Nanobody binding to an IS630 family transposase

How does a binder cover a surface on which oily rings lie beside positive charges? This is the problem posed by a site on an IS630 family transposase from the Terrabacteria group. The site is mostly β-strand, and it mixes phenylalanines and leucines, which favor burial, with arginines and lysines, which need water or a polar partner.

Target sequence: MEFFNLKTKQKVQIPDSELKKRRSVRTTSGGKRQERYAAIAVVHEGGKPLQLFKFINKETFDSLDVPETN

Starting nanobody sequence: QVQLQESGGGLVQPGGSLRLSCAASGYTFGFDFMNWVRQAPGEGREWVSGILWDTNETYYADSVKGRFTIARDNVKNTLYLLMDSLKSDDTAVYYCARGDGGTIDLGEFDYWGQGTQVTVSS

Predicted structure:
């Protein structure tokens, strides 16, 4: 999966097997359901972890066989 | 219906400051990548800054780093761009936009405001 490193301003290819995934599901004060889904990659820059993310649709989220994180 | 509306643009002198605001209606910001994008006359759109709303992580184009500050207010559901040390080449229409994350490819941004004009002129 292709990610963009917002700090280096460069594209990065990460194998799908190395990803994590995240969901956010909330109900607003107006009673509307809001859902967001992301694929997450971790790269290391100077020994420090840097988290990369990409918002994805629910179908892609469900099809990814990777750990879910908070 | 998600609607984004920018405000706070105007005419300033070089070295001046402005604060732009972007309010949302029909949507409450949460796990979102929110951005400022600008378009100078006769030029393409240029990504300026972005914020991951829930973590408050911020990102800047090299051309504005150290001069501009992106900020959010969860209570007011409002995005801000604080612009300091303005230069003539900061003159542009500034847009608030929701990104699809993992890229600053503007074709991947799904909601756009109408824009607010910033003019830096002596």
């Amino acid at each position: 999966m292709e990610f963009f490193n917002l700090k280096t301003k460069q594209k990065v290819q990460i194998p799908d097997s190395e990803l994590k995934k995240r969901r956010s599901v909330r109900t607003t004060s107006g009673g509307k359901r809001q859902e967001r889904y992301a694929a997450i990659a971790v790269v290391h820059e100077g020994g420090k972890p840097l988290q990369l993310f990409k918002f994805i649709n629910k179908e892609t989220f469900d099809s990814l066989d990777v750990p879910e994180t908070n | 219906q998600v609607q984004l509306q920018e405000s706070g643009g105007g005419l300033v002198q070089p070295g001046g400051s402005l604060r732009l605001s972007c309010a949302a209606s029909g949507y409450t910001f949460g796990f979102d990548f929110m951005n400022w994008v600008r378009q100078a006359p006769g030029e393409g759109r240029e990504w300026v800054s972005g914020i991951l709303w829930d973590t408050n992580e911020t990102y800047y184009a090299d051309s504005v780093k150290g001069r501009f500050t992106i900020a959010r207010d969860n209570v007011k559901n409002t995005l801000y761009l604080l612009m300091d040390s303005l230069k003539s080449d900061d003159t542009a229409v500034y847009y608030c936009a929701r990104g699809d994350g993992g890229t600053i490819d503007l074709g991947e941004f799904d909601y756009w405001g109408q824009g607010t004009q910033v003019t830096v002129s002596s």

All structures and binding outcomes here are computed predictions, and none is an experimental measurement. Residues are numbered sequentially along each chain, not by an antibody scheme. Each mutant is made from, and ranked against, the best design so far, called the incumbent.

1. G101S gives a side chain to a CDR3 glycine that only grazes target F53 and F55. Modeling suggests that, upon this swap, the binder loses affinity, so the starting design remains the incumbent. The mutant has no reliably modeled binding position. Glycine may allow a close approach or a backbone shape that serine disfavors.

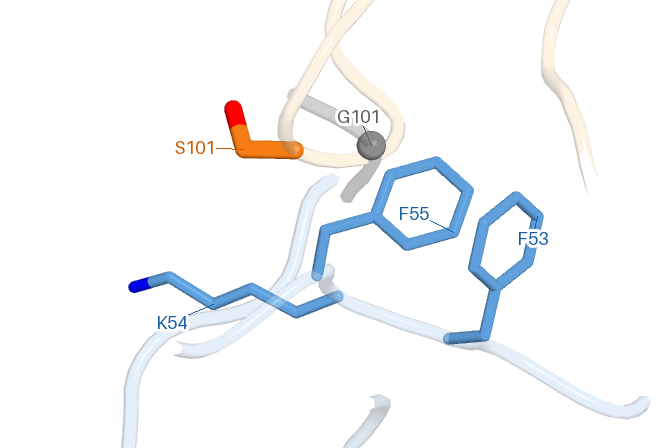
G101S near target F53, K54 and F55, with the old side chain gray, the new one orange and target residues blue. The close-ups each come from a single predicted structure, whose polar contacts are dashed; the text follows the consensus of the predictions, so the two can differ.

2. Y59V replaces a CDR2 tyrosine that rests against target L6 and K7. In the presence of valine, predicted binding appears diminished, and the swap is dropped. The complex cannot be modeled with confidence, but a short, branched side chain plausibly fails to reach the surface that the ring covers.

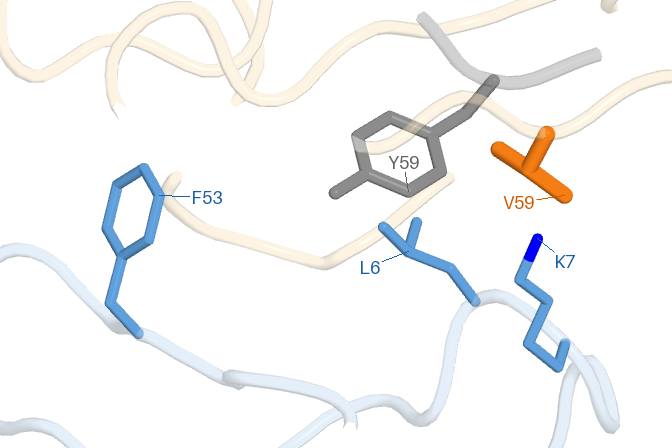
Y59V with target L6, K7 and F53.

3. G102S alters a CDR3 glycine whose backbone hydrogen-bonds to the backbone of target F53. With this swap applied, binding is predicted to be enhanced, and the mutant becomes the incumbent. Serine keeps that bond, adds one from its hydroxyl to the same residue's backbone, and fits against target L6 and F53. Elsewhere, among other shifts, binder Y27 gains a hydrogen bond to target R36, and binder D62 loses its salt bridge to target K9. The likely benefit is a firmer attachment of CDR3 to the target strand.

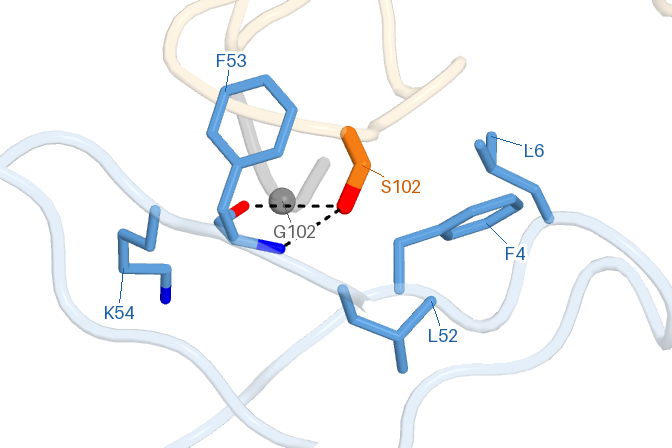
G102S with target F4, L6, L52, F53 and K54.

4. R98Y removes a CDR3 arginine that lies against the like-charged target R36. Modeling suggests that the binder retains about the same affinity, and the incumbent stands. Tyrosine finds no lasting target contact, and target R36 loses both its hydrogen bond to binder Y27 and its salt bridge to binder D32. Relief of repulsion and new contacts elsewhere may offset these losses.

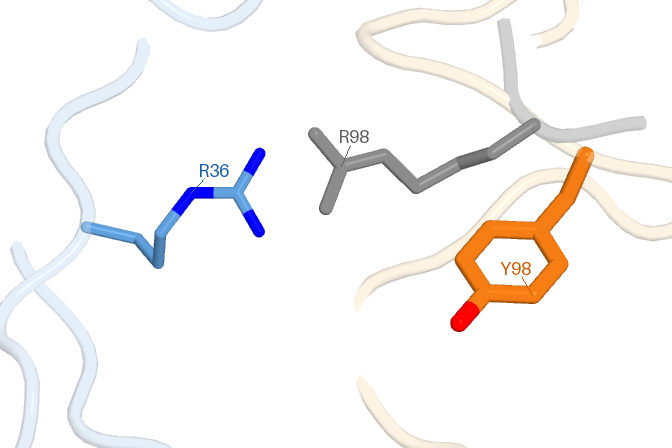
R98Y with target R36.

5. Y59S puts a small polar residue in place of the CDR2 tyrosine, which now leans on target L6. In its presence, computed binding appears diminished, so tyrosine stays. Serine still touches target L6 and hydrogen-bonds to its backbone, while binder S102 loses its packing against target F53. Taken with valine, this suggests that the position benefits from a large ring, for which an added hydrogen bond is no substitute.

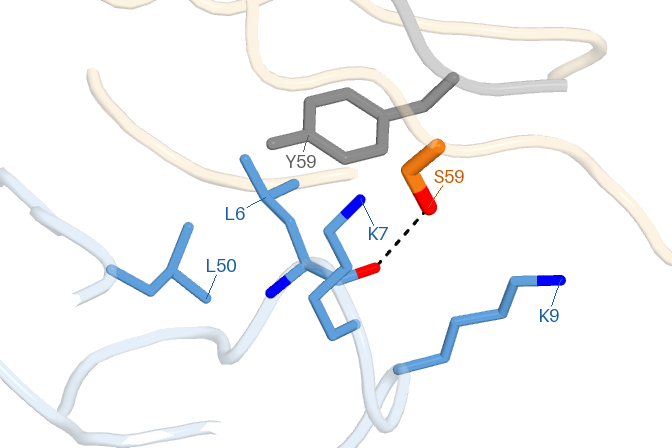
Y59S with target L6, K7, K9 and L50.

6. D32W replaces the CDR1 aspartate that forms a salt bridge with target R36. With tryptophan in place, binding is expected to be greatly reduced, and the swap is discarded. No dependable arrangement of the complex emerges. Mutant 4 loses the same bridge at no net cost, so the bulk of tryptophan probably matters in addition to the missing charge.

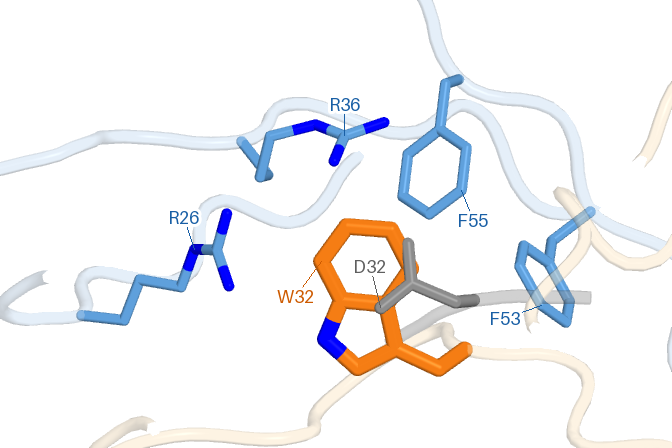
D32W with target R26, R36, F53 and F55.

7. G101R changes the CDR3 glycine that now skims target F53, K54 and F55. Modeling suggests that the binder loses affinity, and glycine is kept. Arginine presses against target K54, bringing positive charges together. Repulsion may contribute, but neutral serine also ranks lower, which points to a position that prefers no side chain.

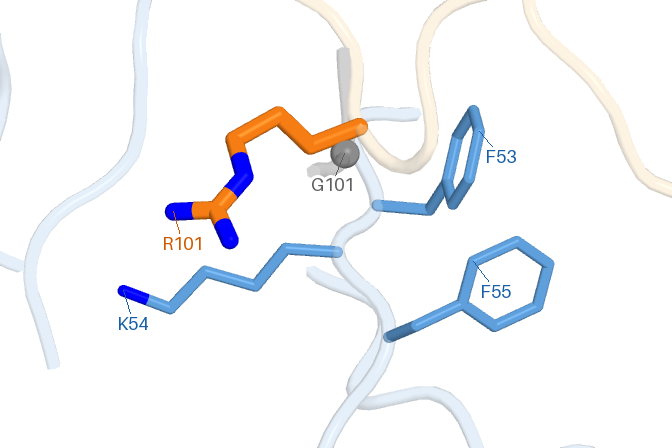
G101R with target F53, K54 and F55.

8. L52R puts a charge on the binder's CDR2, in place of a leucine that contacts target L6. In the presence of arginine, predicted binding appears sharply diminished, and the incumbent holds. The mutant's placement is too uncertain to read contacts from. A long, charged side chain is presumably costly to bury against this hydrophobic patch.

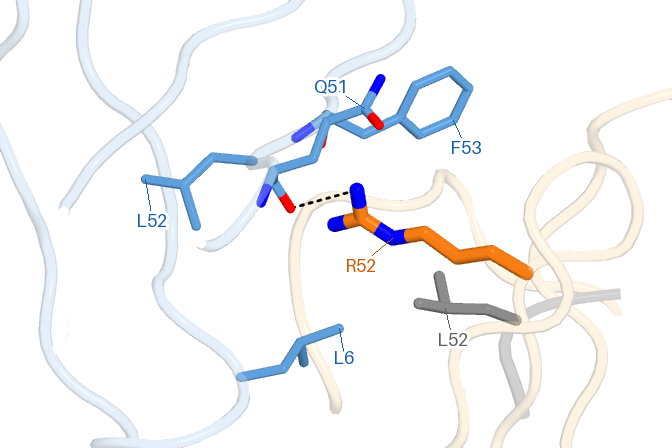
Binder swap L52R with target L6, Q51, L52 and F53.

9. G99R enlarges a CDR3 glycine that makes only glancing contact with target F55. With this swap applied, binding is predicted to be much reduced, so it is not carried forward. The model settles on no trustworthy complex. So faint an original contact does not explain the loss, though arginine may crowd the interface or distort the loop.

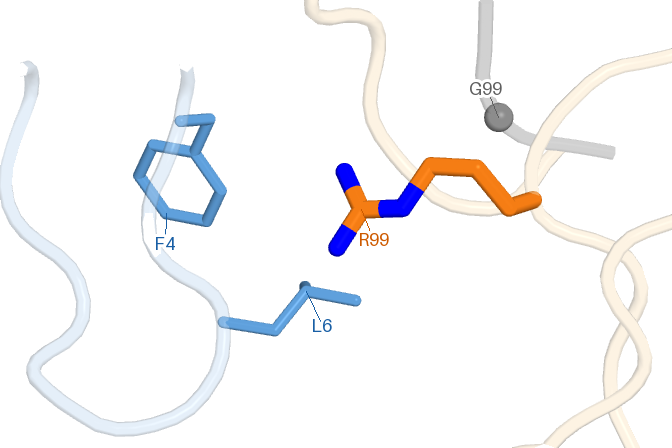
G99R with target F4 and L6.

10. G30D introduces an acid at a CDR1 glycine that brushes target R26. Modeling suggests that, upon this swap, the binder gains affinity, and the new incumbent carries G30D + G102S. Aspartate lies against target R26, forms salt bridges with target R26 and R36, and hydrogen-bonds to target S24. Packing also grows elsewhere, including between binder F31 and target S24. The carboxylate probably supplies a partner that this arginine-rich patch could not find in glycine.

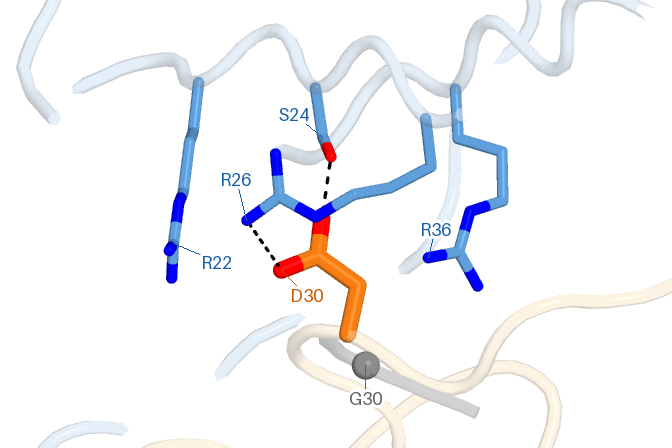
G30D with target R22, S24, R26 and R36.

11. S102T adds a methyl group to the CDR3 serine that touches target L6 and F53 and bonds to the latter's backbone. In the presence of threonine, modeled binding appears essentially unaffected, and serine stays. Threonine preserves these interactions and also reaches target L52. The shared hydroxyl seems to count for more than the extra nonpolar contact.

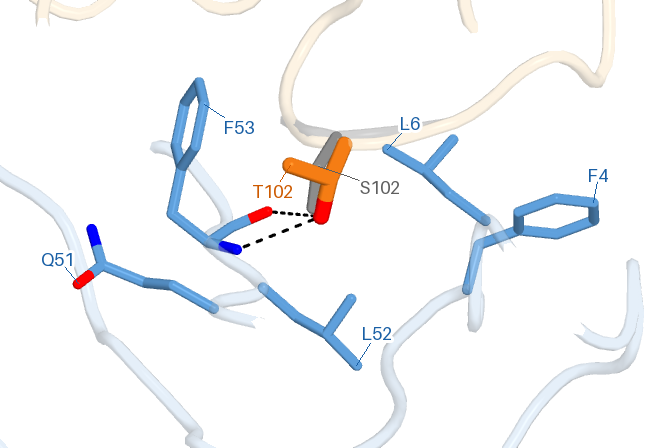
S102T with target F4, L6, Q51, L52 and F53.

12. F33L trims a CDR1 phenylalanine that sits against target L6 and F53. With this swap applied, binding is expected to be roughly maintained, leaving the incumbent unchanged. Leucine scarcely reaches either residue. Binder D105 gains contact with target F4, while binder D30 loses its bridge to target R36. Either the ring contributes little, or adjustments elsewhere compensate for it.

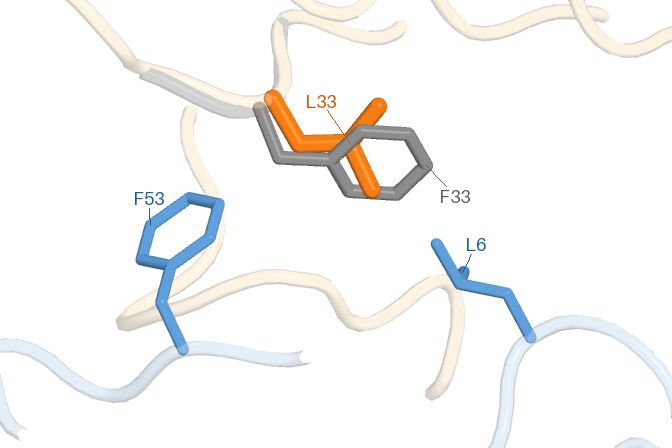
F33L with target L6 and F53.

13. S102I puts a purely hydrocarbon side chain where the CDR3 serine's hydroxyl bonds to the backbone of target F53. Modeling suggests that the binder loses affinity, and serine is retained. Isoleucine touches the same target residues as threonine and keeps the bond between backbones, but it cannot make the side-chain hydrogen bond. Binder F33 also parts from target F53, and binder D100 loses its backbone bond to target F55. Across glycine, serine, threonine and isoleucine, the simplest inference is that a small side chain with a hydroxyl suits this position.

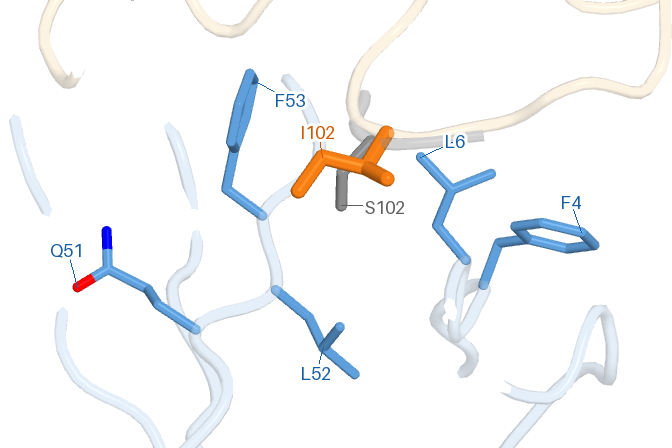
S102I with target F4, L6, Q51, L52 and F53.

14. Y27I replaces a CDR1 tyrosine that lies along target Q34 and R36 and hydrogen-bonds to the arginine. In the presence of isoleucine, predicted binding appears about the same, and the incumbent is kept. The new residue makes only light contact with target T28, Q34 and R36. The tyrosine's interactions seem to add little net benefit, perhaps because water serves these polar groups equally well.

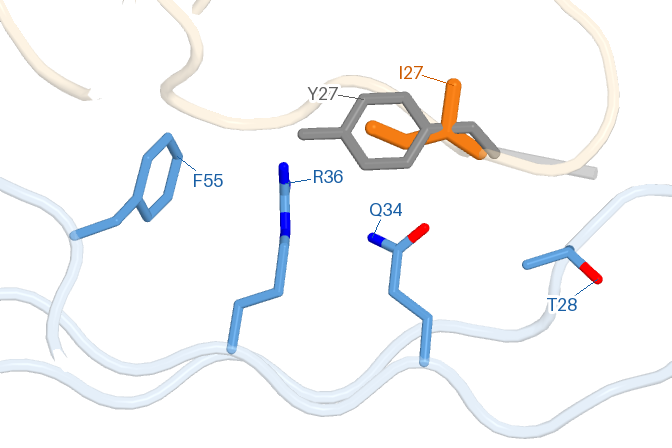
Y27I with target T28, Q34, R36 and F55.

15. T103S takes a methyl group from the CDR3 threonine that meets target F4. With this swap applied, computed binding is reduced, so threonine remains. Serine still meets target F4, and the contacts alone do not explain the difference. Threonine's branch may cover the ring more fully or stiffen the loop.

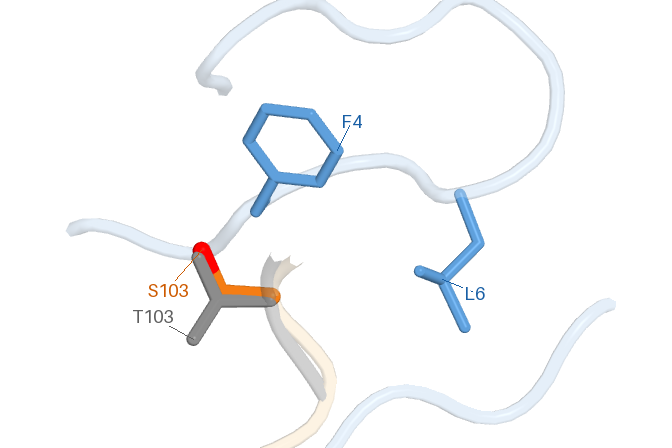
T103S with target F4 and L6.

16. D54R reverses the charge of a CDR2 aspartate that forms a salt bridge with target R22. Modeling suggests that, upon this swap, the binder gains affinity, and the mutant becomes the incumbent. Arginine sits near the like charges of target R22 and R26, and binder D30 loses its bridge to target R36. Binder R98 no longer has its charge close to target R36, which may ease some repulsion, but the contacts do not account for the gain.

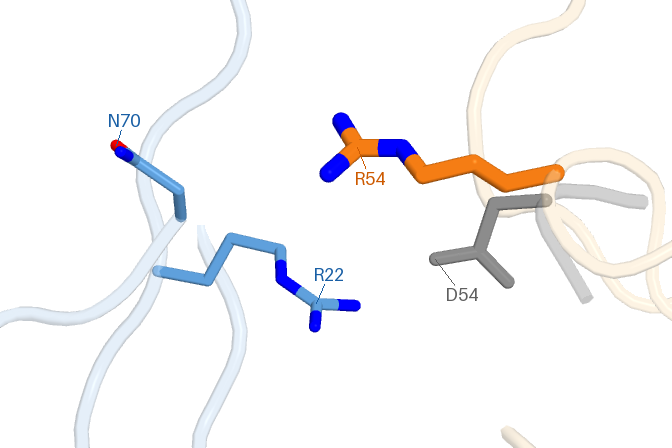
D54R with target R22 and N70.

The best design of the series carries G30D + D54R + G102S. Its predicted binding ranks far above that of the start, and its interface is modeled with confidence.

Final nanobody sequence: QVQLQESGGGLVQPGGSLRLSCAASGYTFDFDFMNWVRQAPGEGREWVSGILWRTNETYYADSVKGRFTIARDNVKNTLYLLMDSLKSDDTAVYYCARGDGSTIDLGEFDYWGQGTQVTVSS

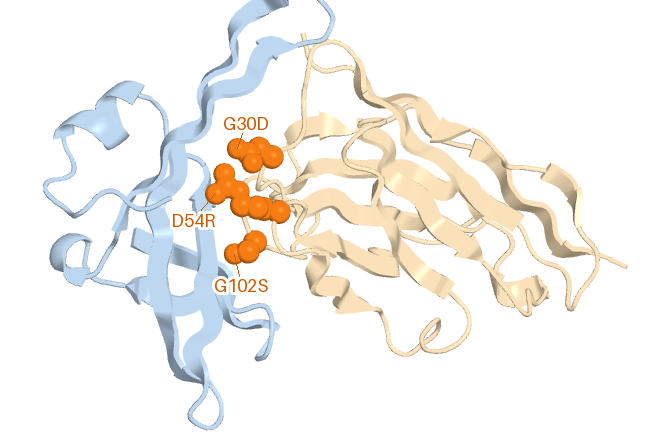
The whole final complex, with the target pale blue, the binder pale orange and the side chains that differ from the start as orange spheres.

What, then, does this target want from a binder? In CDR1, the predictions favor aspartates at 30 and 32, facing target R26 and R36. Between them, binder F31 spans target arginines and phenylalanines, although no mutant tests it. The binder's rings at 27 and 33 can each give way to an aliphatic residue with little predicted change.

In CDR2, the predictions favor tyrosine at 59, against target L6, and leucine over arginine at 52. They also prefer arginine to aspartate at 54, a warning that matching charges does not settle every position.

In CDR3, they favor a loop whose backbone pairs with target F53 and F55, with glycines at 99 and 101, serine or threonine at 102, and threonine at 103 against target F4. The binder changes to avoid, by these predictions, are tryptophan at 32, arginine at 52 or 99, a small residue at 59, an added side chain at 101, and loss of the hydroxyl at 102 or the methyl group at 103.